# Substitutions in a minibinder designed against acetolactate synthase

## The starting design

The starting design was a 74-residue minibinder directed at acetolactate synthase from Pontibaca methylaminivorans; the target sequence may represent only one domain. All structures and binding outcomes here came from computational prediction, and none was measured in an assay.

Target: MASGPYAVPSGQPVELHEVLTDDAPGELWLRFRFIAPEMGAADAEDSAADTAFLCKEVALPYMAAYGLDPARIVISFSEIETPFGEPASGIAQLFESFLPQSSDCIWEGL

Starting design: MKIIKEKNIIRIYYDAKNYFVSFVIELFPKSPTDKPYVAAWITEKKSGKRLAFDGYLTKKEIKEFIKKTIEEVN

Predicted structure:
């Protein structure tokens, strides 16, 4: 059984694979990309709740530590490593977008 | 298929027999690029398993992506 360094609400293992500073929109978006090898077996709503937890516990501290002021935070799970921006057929993935406000992450519900 | 157009955002919802599909296309007036932001979610109704994509695609690529996605869920 694999487990990551983060204790997310669902208990599934997650591991931060990379952080992207994305300014393609003309504003800063931070993307926290996690590998979650058991997400295919997890309930998607539980995984979405895990992303909200990670936004507050990982993304907000990261912003503060590096002096970043993003307009949007995207937390993503993929069951295996995939390149950003390339469609990956048959690989379980999800992501959620948040607005950072003070010490909270406001879910955008896309 | 349901399409909702707001100022800089287009939302597309497709309710197939076995899948829910959702697309968001977001335009950025302050960024002079021909690659709008695209996000997509595909949820299998029986299992709740989700596939997702987001990235930056040209308008032509978006049309092809939506077409292929709808074909795959039918």
């Amino acid at each position: 059984m694999a487990s990551g360094p983060y204790a997310v609400p669902s208990g599934q293992p997650v591991e931060l694979h990379e952080v992207l500073t994305d300014d393609a929109p003309g504003e800063l978006w931070l993307r926290f990309r996690f590998i979650a090898p058991e997400m295919g077996a997890a309930d998607a709503e539980d995984s979405a709740a895990d992303t909200a937890f990670l936004c507050k516990e990982v993304a907000l501290p990261y912003m503060a530590a590096y002096g970043l002021d993003p307009a949007r935070i995207v937390i993503s799970f993929s069951e295996i490593e995939t390149p950003f921006g390339e469609p990956a057929s048959g690989i379980a993935q999800l992501f959620e977008s948040f607005l950072p406000q003070s010490s909270d992450c406001i879910w955008e519900g896309l | 298929m349901k399409i909702i157009k707001e100022k800089n955002i287009i939302r597309i919802y497709y309710d197939a027999k076995n899948y829910f599909v959702s697309f968001v296309i977001e335009l950025f007036p302050k960024s002079p690029t021909d690659k709008p932001y695209v996000a997509a979610w595909i949820t299998e109704k029986k299992s709740g398993k989700r596939l997702a994509f987001d990235g930056y695609l040209t308008k032509k690529e978006i049309k092809e992506f939506i077409k292929k996605t709808i074909e795959e869920v039918n």

The binder sat with its fifth strand alongside the target strand carrying Q93, L94 and F95. Binder A39 and W41, on the fourth strand, packed against target F95, while binder F28 and S31 met the target loop around A24 and P25. Binder E26, R50 and D54 formed salt bridges with target R72, E96 and R31, respectively. Each mutant was made from, and compared with, the best design so far, termed the working design.

## E26->D

Binder E26, on the third strand, paired with target R72. With E26->D in place, the binder was predicted to fall far short of the working design. No reliable binding pose emerged. Aspartate keeps the charge but is one methylene shorter, so it may have failed to reach the arginine.

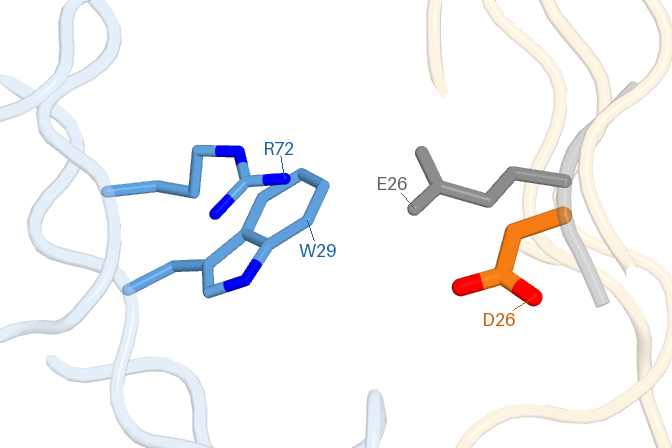
E26->D near target W29 and R72, with the old side chain in gray, the new one in orange and target residues in blue. These views use one predicted model apiece and draw its polar contacts as dashes; the discussion ignores those that don't recur across predictions.

## V24->L/F28->V/D54->E

Binder V24 grazed target L110, F28 lay against target P25 and W29, and D54 paired with target R31 while resting on F95. With these substitutions, the modelled complex seemed far more loosely bound and had no dependable pose. A longer acid could have misaligned the salt bridge, and valine offers less surface than phenylalanine, but the effects were not separable.

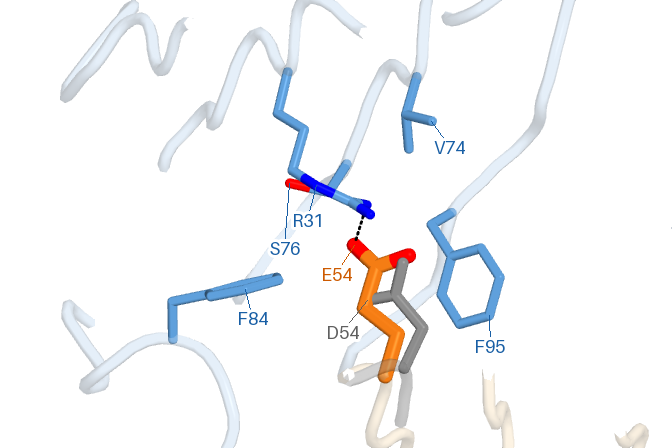
D54->E amid target R31, V74, S76, F84 and F95.

## K49->Q/F53->Y/D54->W

On the binder's fifth strand, K49 had no stable target contact, F53 covered target G85, E86 and P87, and D54 engaged target R31. The predicted effect was highly unfavorable for binding. The mutant could not be placed with confidence. Exchanging the arginine's charge partner for a bulky ring was a plausible cause, although the other substitutions may have contributed.

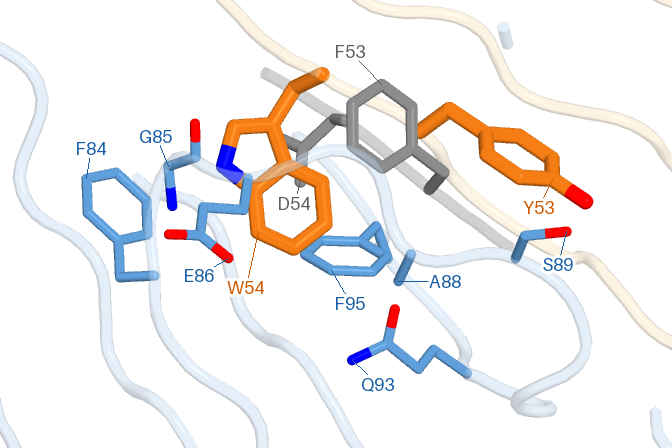
D54->W and F53->Y near target F84, G85, E86, Q93 and F95.

## Y56->S

Binder Y56 hydrogen-bonded to target D22 and R31 and packed against D22, A24, P25 and F84. The Y56->S mutant was a much weaker predicted binder than the working design, with no well-defined pose. Serine retains a hydroxyl, but probably could neither fill the ring's space nor reach the same polar partners.

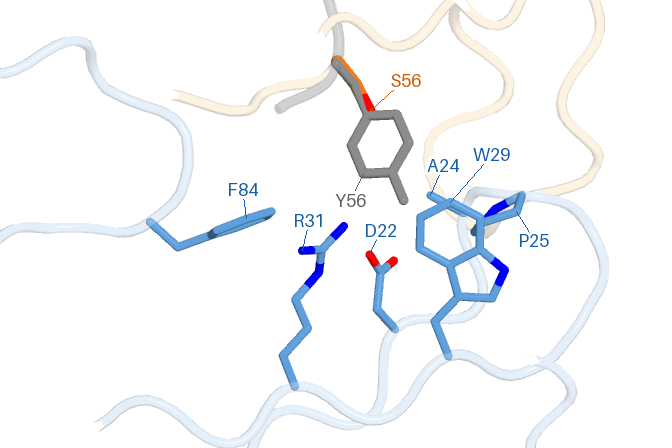
Y56->S laid onto the earlier design's pose, among target D22, A24, P25, W29, R31 and F84.

## F28->L/R50->N

Binder F28 contacted target P25 and W29, while R50 paired backbone to backbone with target Q93 and formed a salt bridge with E96. On this prediction, F28->L/R50->N would make binding stronger, and the mutant became the working design.

L28 kept both packing partners. N50 gave up the salt bridge but retained the backbone pairing and added a hydrogen bond to the Q93 backbone. Binder K30 gained contacts with target G26 and E27, and binder S31 a backbone bond to target P25. Better seating of either strand or loop could have explained the gain.

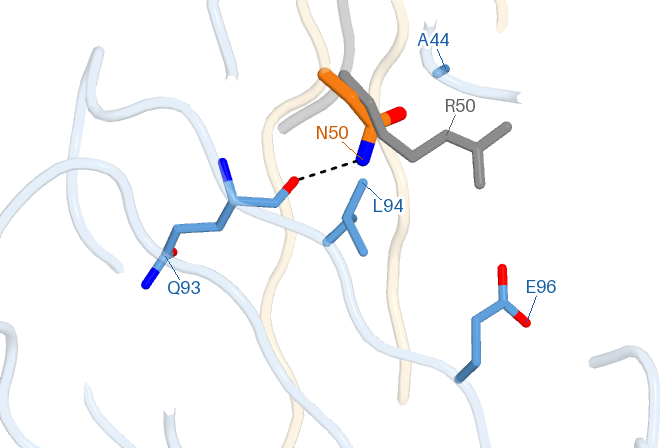
R50->N beside target A44, Q93, L94 and E96.

## N50->K/A52->G/F53->W

Binder N50 bonded to the target Q93 backbone, A52 packed on target Q93 and F95, and F53 lay over target G85 through P87. For this binder, the combination helped predicted binding and was carried forward.

K50 restored the salt bridge to target E96, G52 formed backbone hydrogen bonds with target Q93 and L94, and W53 covered the same loop as before. Binder K49 traded a bond to the target G90 backbone for one to G40, while binder L28 lost target W29 and binder K30 lost target E27. Removing the methyl group at 52 may have let the strands approach, and tryptophan offers a broader face, but no substitution was tested alone.

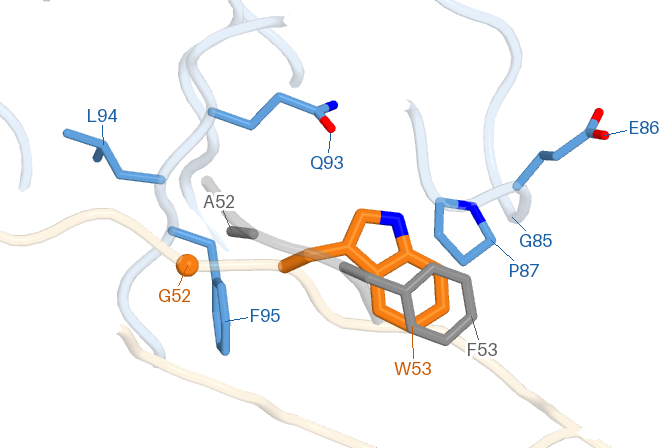
F53->W and A52->G against target G85, E86, P87, Q93, L94 and F95.

## L51->I/D54->K/Y56->E

Binder L51 lightly touched target M39 and A92 through L94, D54 paired with target R31, and Y56 bridged target D22, R31 and nearby nonpolar residues. With these substitutions, the binder appeared to perform far below the working design in the prediction, and no credible pose remained. Lysine beside R31 and glutamate near D22 would each bring like charges together, so either could have been responsible.

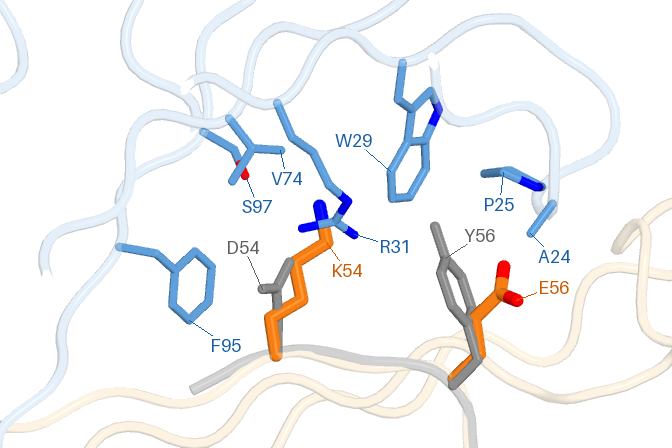
Y56->E and D54->K laid onto the earlier design's pose, near target A24, P25, W29, R31 and F95.

## S31->D/P32->D

In the binder loop, S31 bonded to the target A24 backbone and packed on P25, while P32 brushed target D23, A24 and G26. With S31->D/P32->D, the computed complex seemed much less tightly bound. Neither aspartate held a steady contact, although binder L57 gained packing on target P87. The acidic target loop, which carries D22, D23 and E27, may have repelled the added charges.

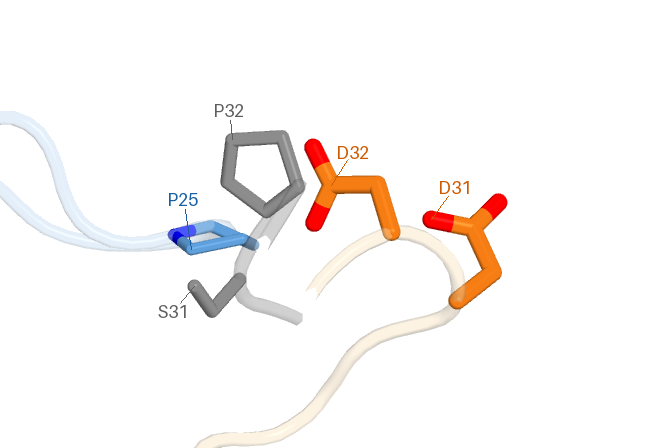
S31->D and P32->D near target P25, with the old binder laid onto the new pose.

## P32->T

Binder P32 made only glancing contact with target D23, A24 and G26. The predicted effect of P32->T was favorable, and this mutant became the working design.

T32 hydrogen-bonded to the target D23 backbone and paired backbone to backbone with A24. Threonine supplies a hydroxyl and a backbone NH, both absent in proline, which probably suited this exposed stretch of target backbone. Binder L57 also gained target P87. These additions apparently outweighed the lost contacts of binder S31, A39 and Y56 with target P25, F95 and R31, respectively.

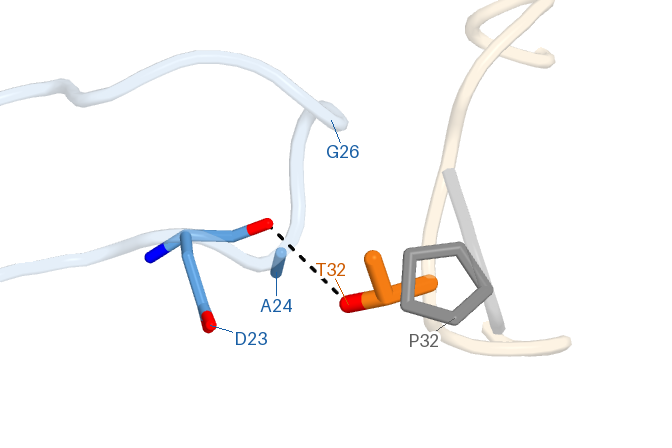
P32->T beside target D23, A24 and G26.

## S31->A

Binder S31 hydrogen-bonded to the target A24 backbone. The S31->A mutant was essentially no different from the working design in predicted binding and was not adopted. A31 only skimmed target A24 through G26. The serine's bond seemed dispensable, perhaps because T32 already secured the loop.

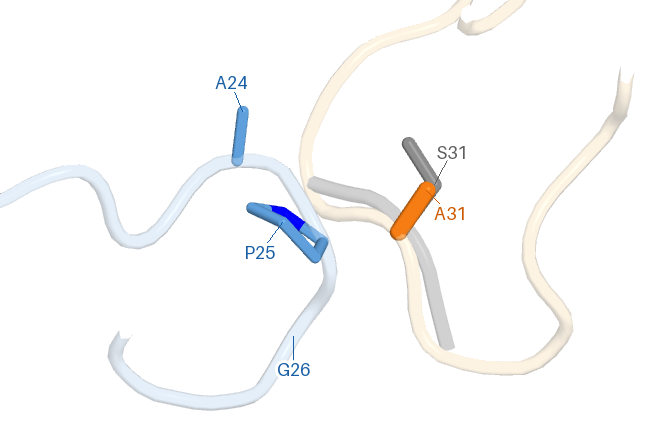
S31->A next to target A24, P25 and G26.

## T32->I/G52->W/D54->V

Binder T32 bonded to target D23 and A24, G52 to the backbones of target Q93 and L94, and D54 paired with target R31. On this prediction, the three substitutions would make binding far weaker. No trustworthy pose was obtained. The mutant removed a hydroxyl and a charge and put bulk where the strands met, and any of these could have sufficed.

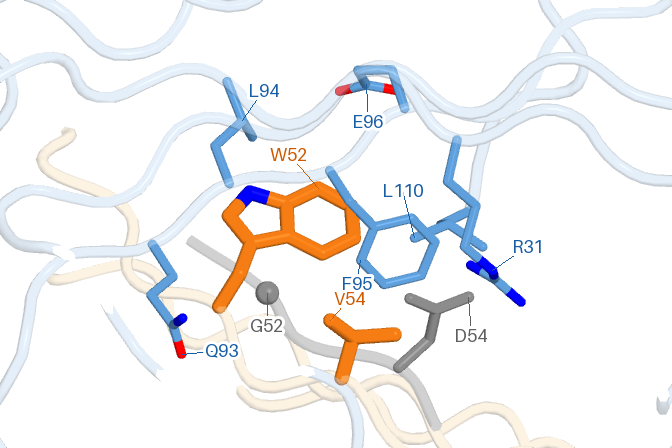
G52->W and D54->V near target R31, Q93, L94, F95, E96 and L110.

## D54->A

Binder D54 formed a salt bridge with target R31 and rested on F95. For this binder, D54->A severely hindered predicted binding and left the pose unresolved. This single substitution showed that the aspartate mattered in its own right, probably as the counter-charge to R31. The earlier mutant containing glutamate suggested that length mattered too, though it carried other changes.

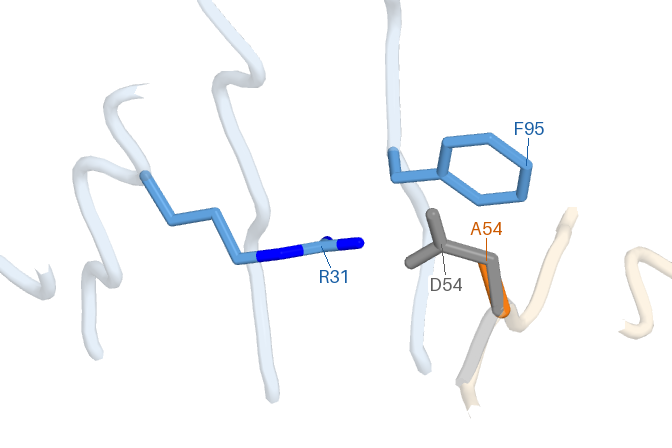
D54->A laid onto the earlier design's pose, beside target R31 and F95.

## A40->L/K68->E

Binder A40, on the fourth strand, and K68, on the helix, made marginal contacts with target F95 and S89, respectively. With A40->L/K68->E in place, the modelled binder appeared to underperform the working design. L40 remained marginal, E68 had no steady partner, and binder L51 lost its packing on target A92. These small contact changes did not clearly explain the decline.

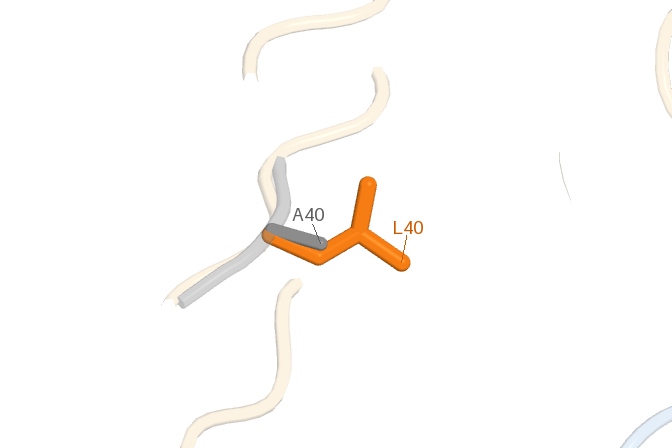
A40->L, with no target residue close enough to be drawn.

## L28->F

Binder L28 packed on target P25 alone. With L28->F, the predicted complex seemed more tightly bound, and the substitution was kept. The restored phenylalanine contacted both P25 and W29, probably because its larger ring could span them. This hinted that the earlier gain from F28->L/R50->N owed more to position 50, although the background had since changed.

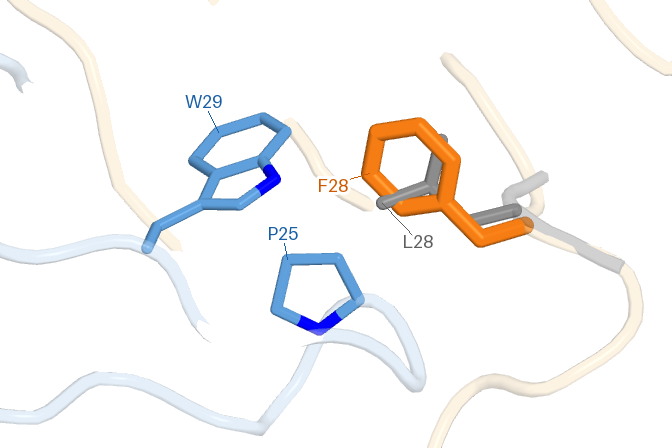
L28->F against target P25 and W29.

## L51->T/W53->F

Binder L51 packed on target A92 and Q93, and W53 on target G85 through P87. The computed effect of L51->T/W53->F was strongly unfavorable for binding.

T51 replaced its packing with a hydrogen bond to the Q93 backbone, while F53 kept the same loop partners. Binder W41 gained target L94, but binder G52 lost its backbone bond to that residue and binder E72 lost packing on target S89. Smaller side chains on both sides of G52 may have loosened the strand pairing.

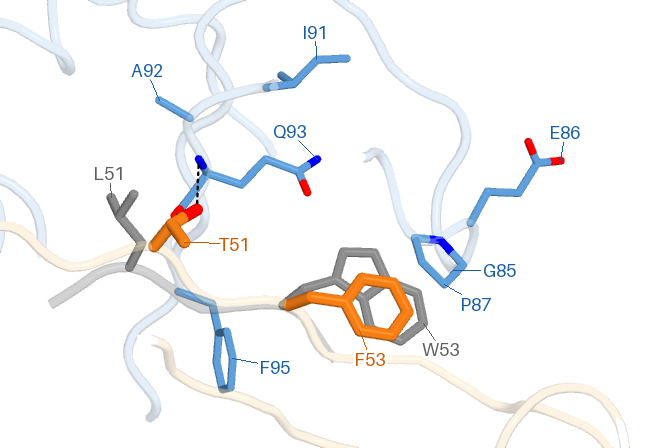
W53->F and L51->T near target G85, E86, P87, A92, Q93 and F95.

## L51->K

Binder L51 lay against target A92 and Q93. The L51->K mutant was a weaker predicted binder than the working design.

K51 barely reached target A92 through L94. Binder K49 lost bonds to the target M39 and A42 backbones, and binder L57 lost target P87. Contacts gained by binder K49 with target D43, and binder K50 with target E96, did not compensate. Leucine's branched, nonpolar side chain probably fitted here better than a flexible, charged one.

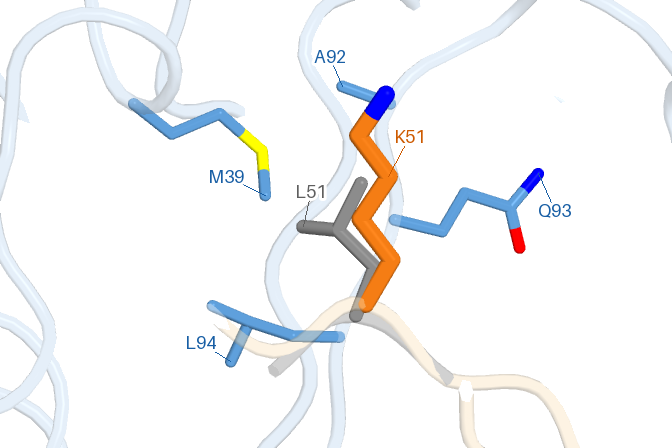
L51->K near target M39, A92, Q93 and L94.

## The final design and the target's preferences

The best design was the one obtained with L28->F, which differed from the start by P32->T/R50->K/A52->G/F53->W. It was predicted to bind far better than the starting design, with a confidently modelled interface.

Final design: MKIIKEKNIIRIYYDAKNYFVSFVIELFPKSTTDKPYVAAWITEKKSGKKLGWDGYLTKKEIKEFIKKTIEEVN

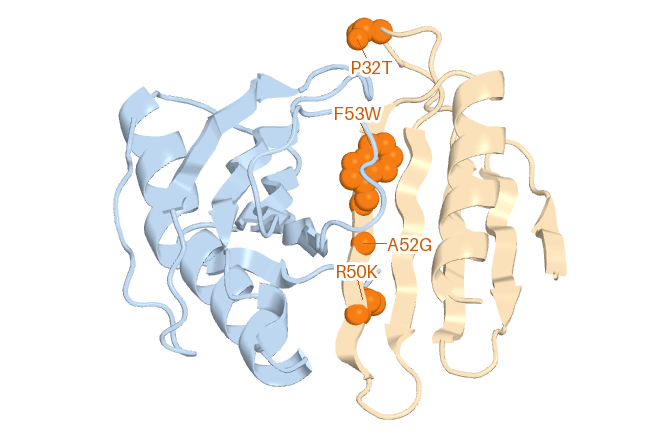
The final complex, with the target in pale blue, the binder in pale orange and side chains that differ from the start as orange spheres.

The predictions favored an interface centered on the binder's fifth strand, with aspartate at 54 facing target R31, tyrosine at 56 against target D22, A24 and F84, and leucine at 51 on target A92 and Q93. Glycine at 52, paired with the target strand, and tryptophan at 53, over target G85 through P87, were favored as a set with lysine at 50. That lysine bonded to the target L110 backbone in the final model, rather than to E96.

Elsewhere on the binder, the predictions favored glutamate over aspartate at 26, phenylalanine at 28 for target P25 and W29, and threonine at 32 for the target D23 and A24 backbone. Position 31 accepted serine or alanine. They argued against replacing D54, truncating Y56, putting a charge at 51 or placing a pair of acids at 31 and 32 and, less conclusively, against adding bulk at 52.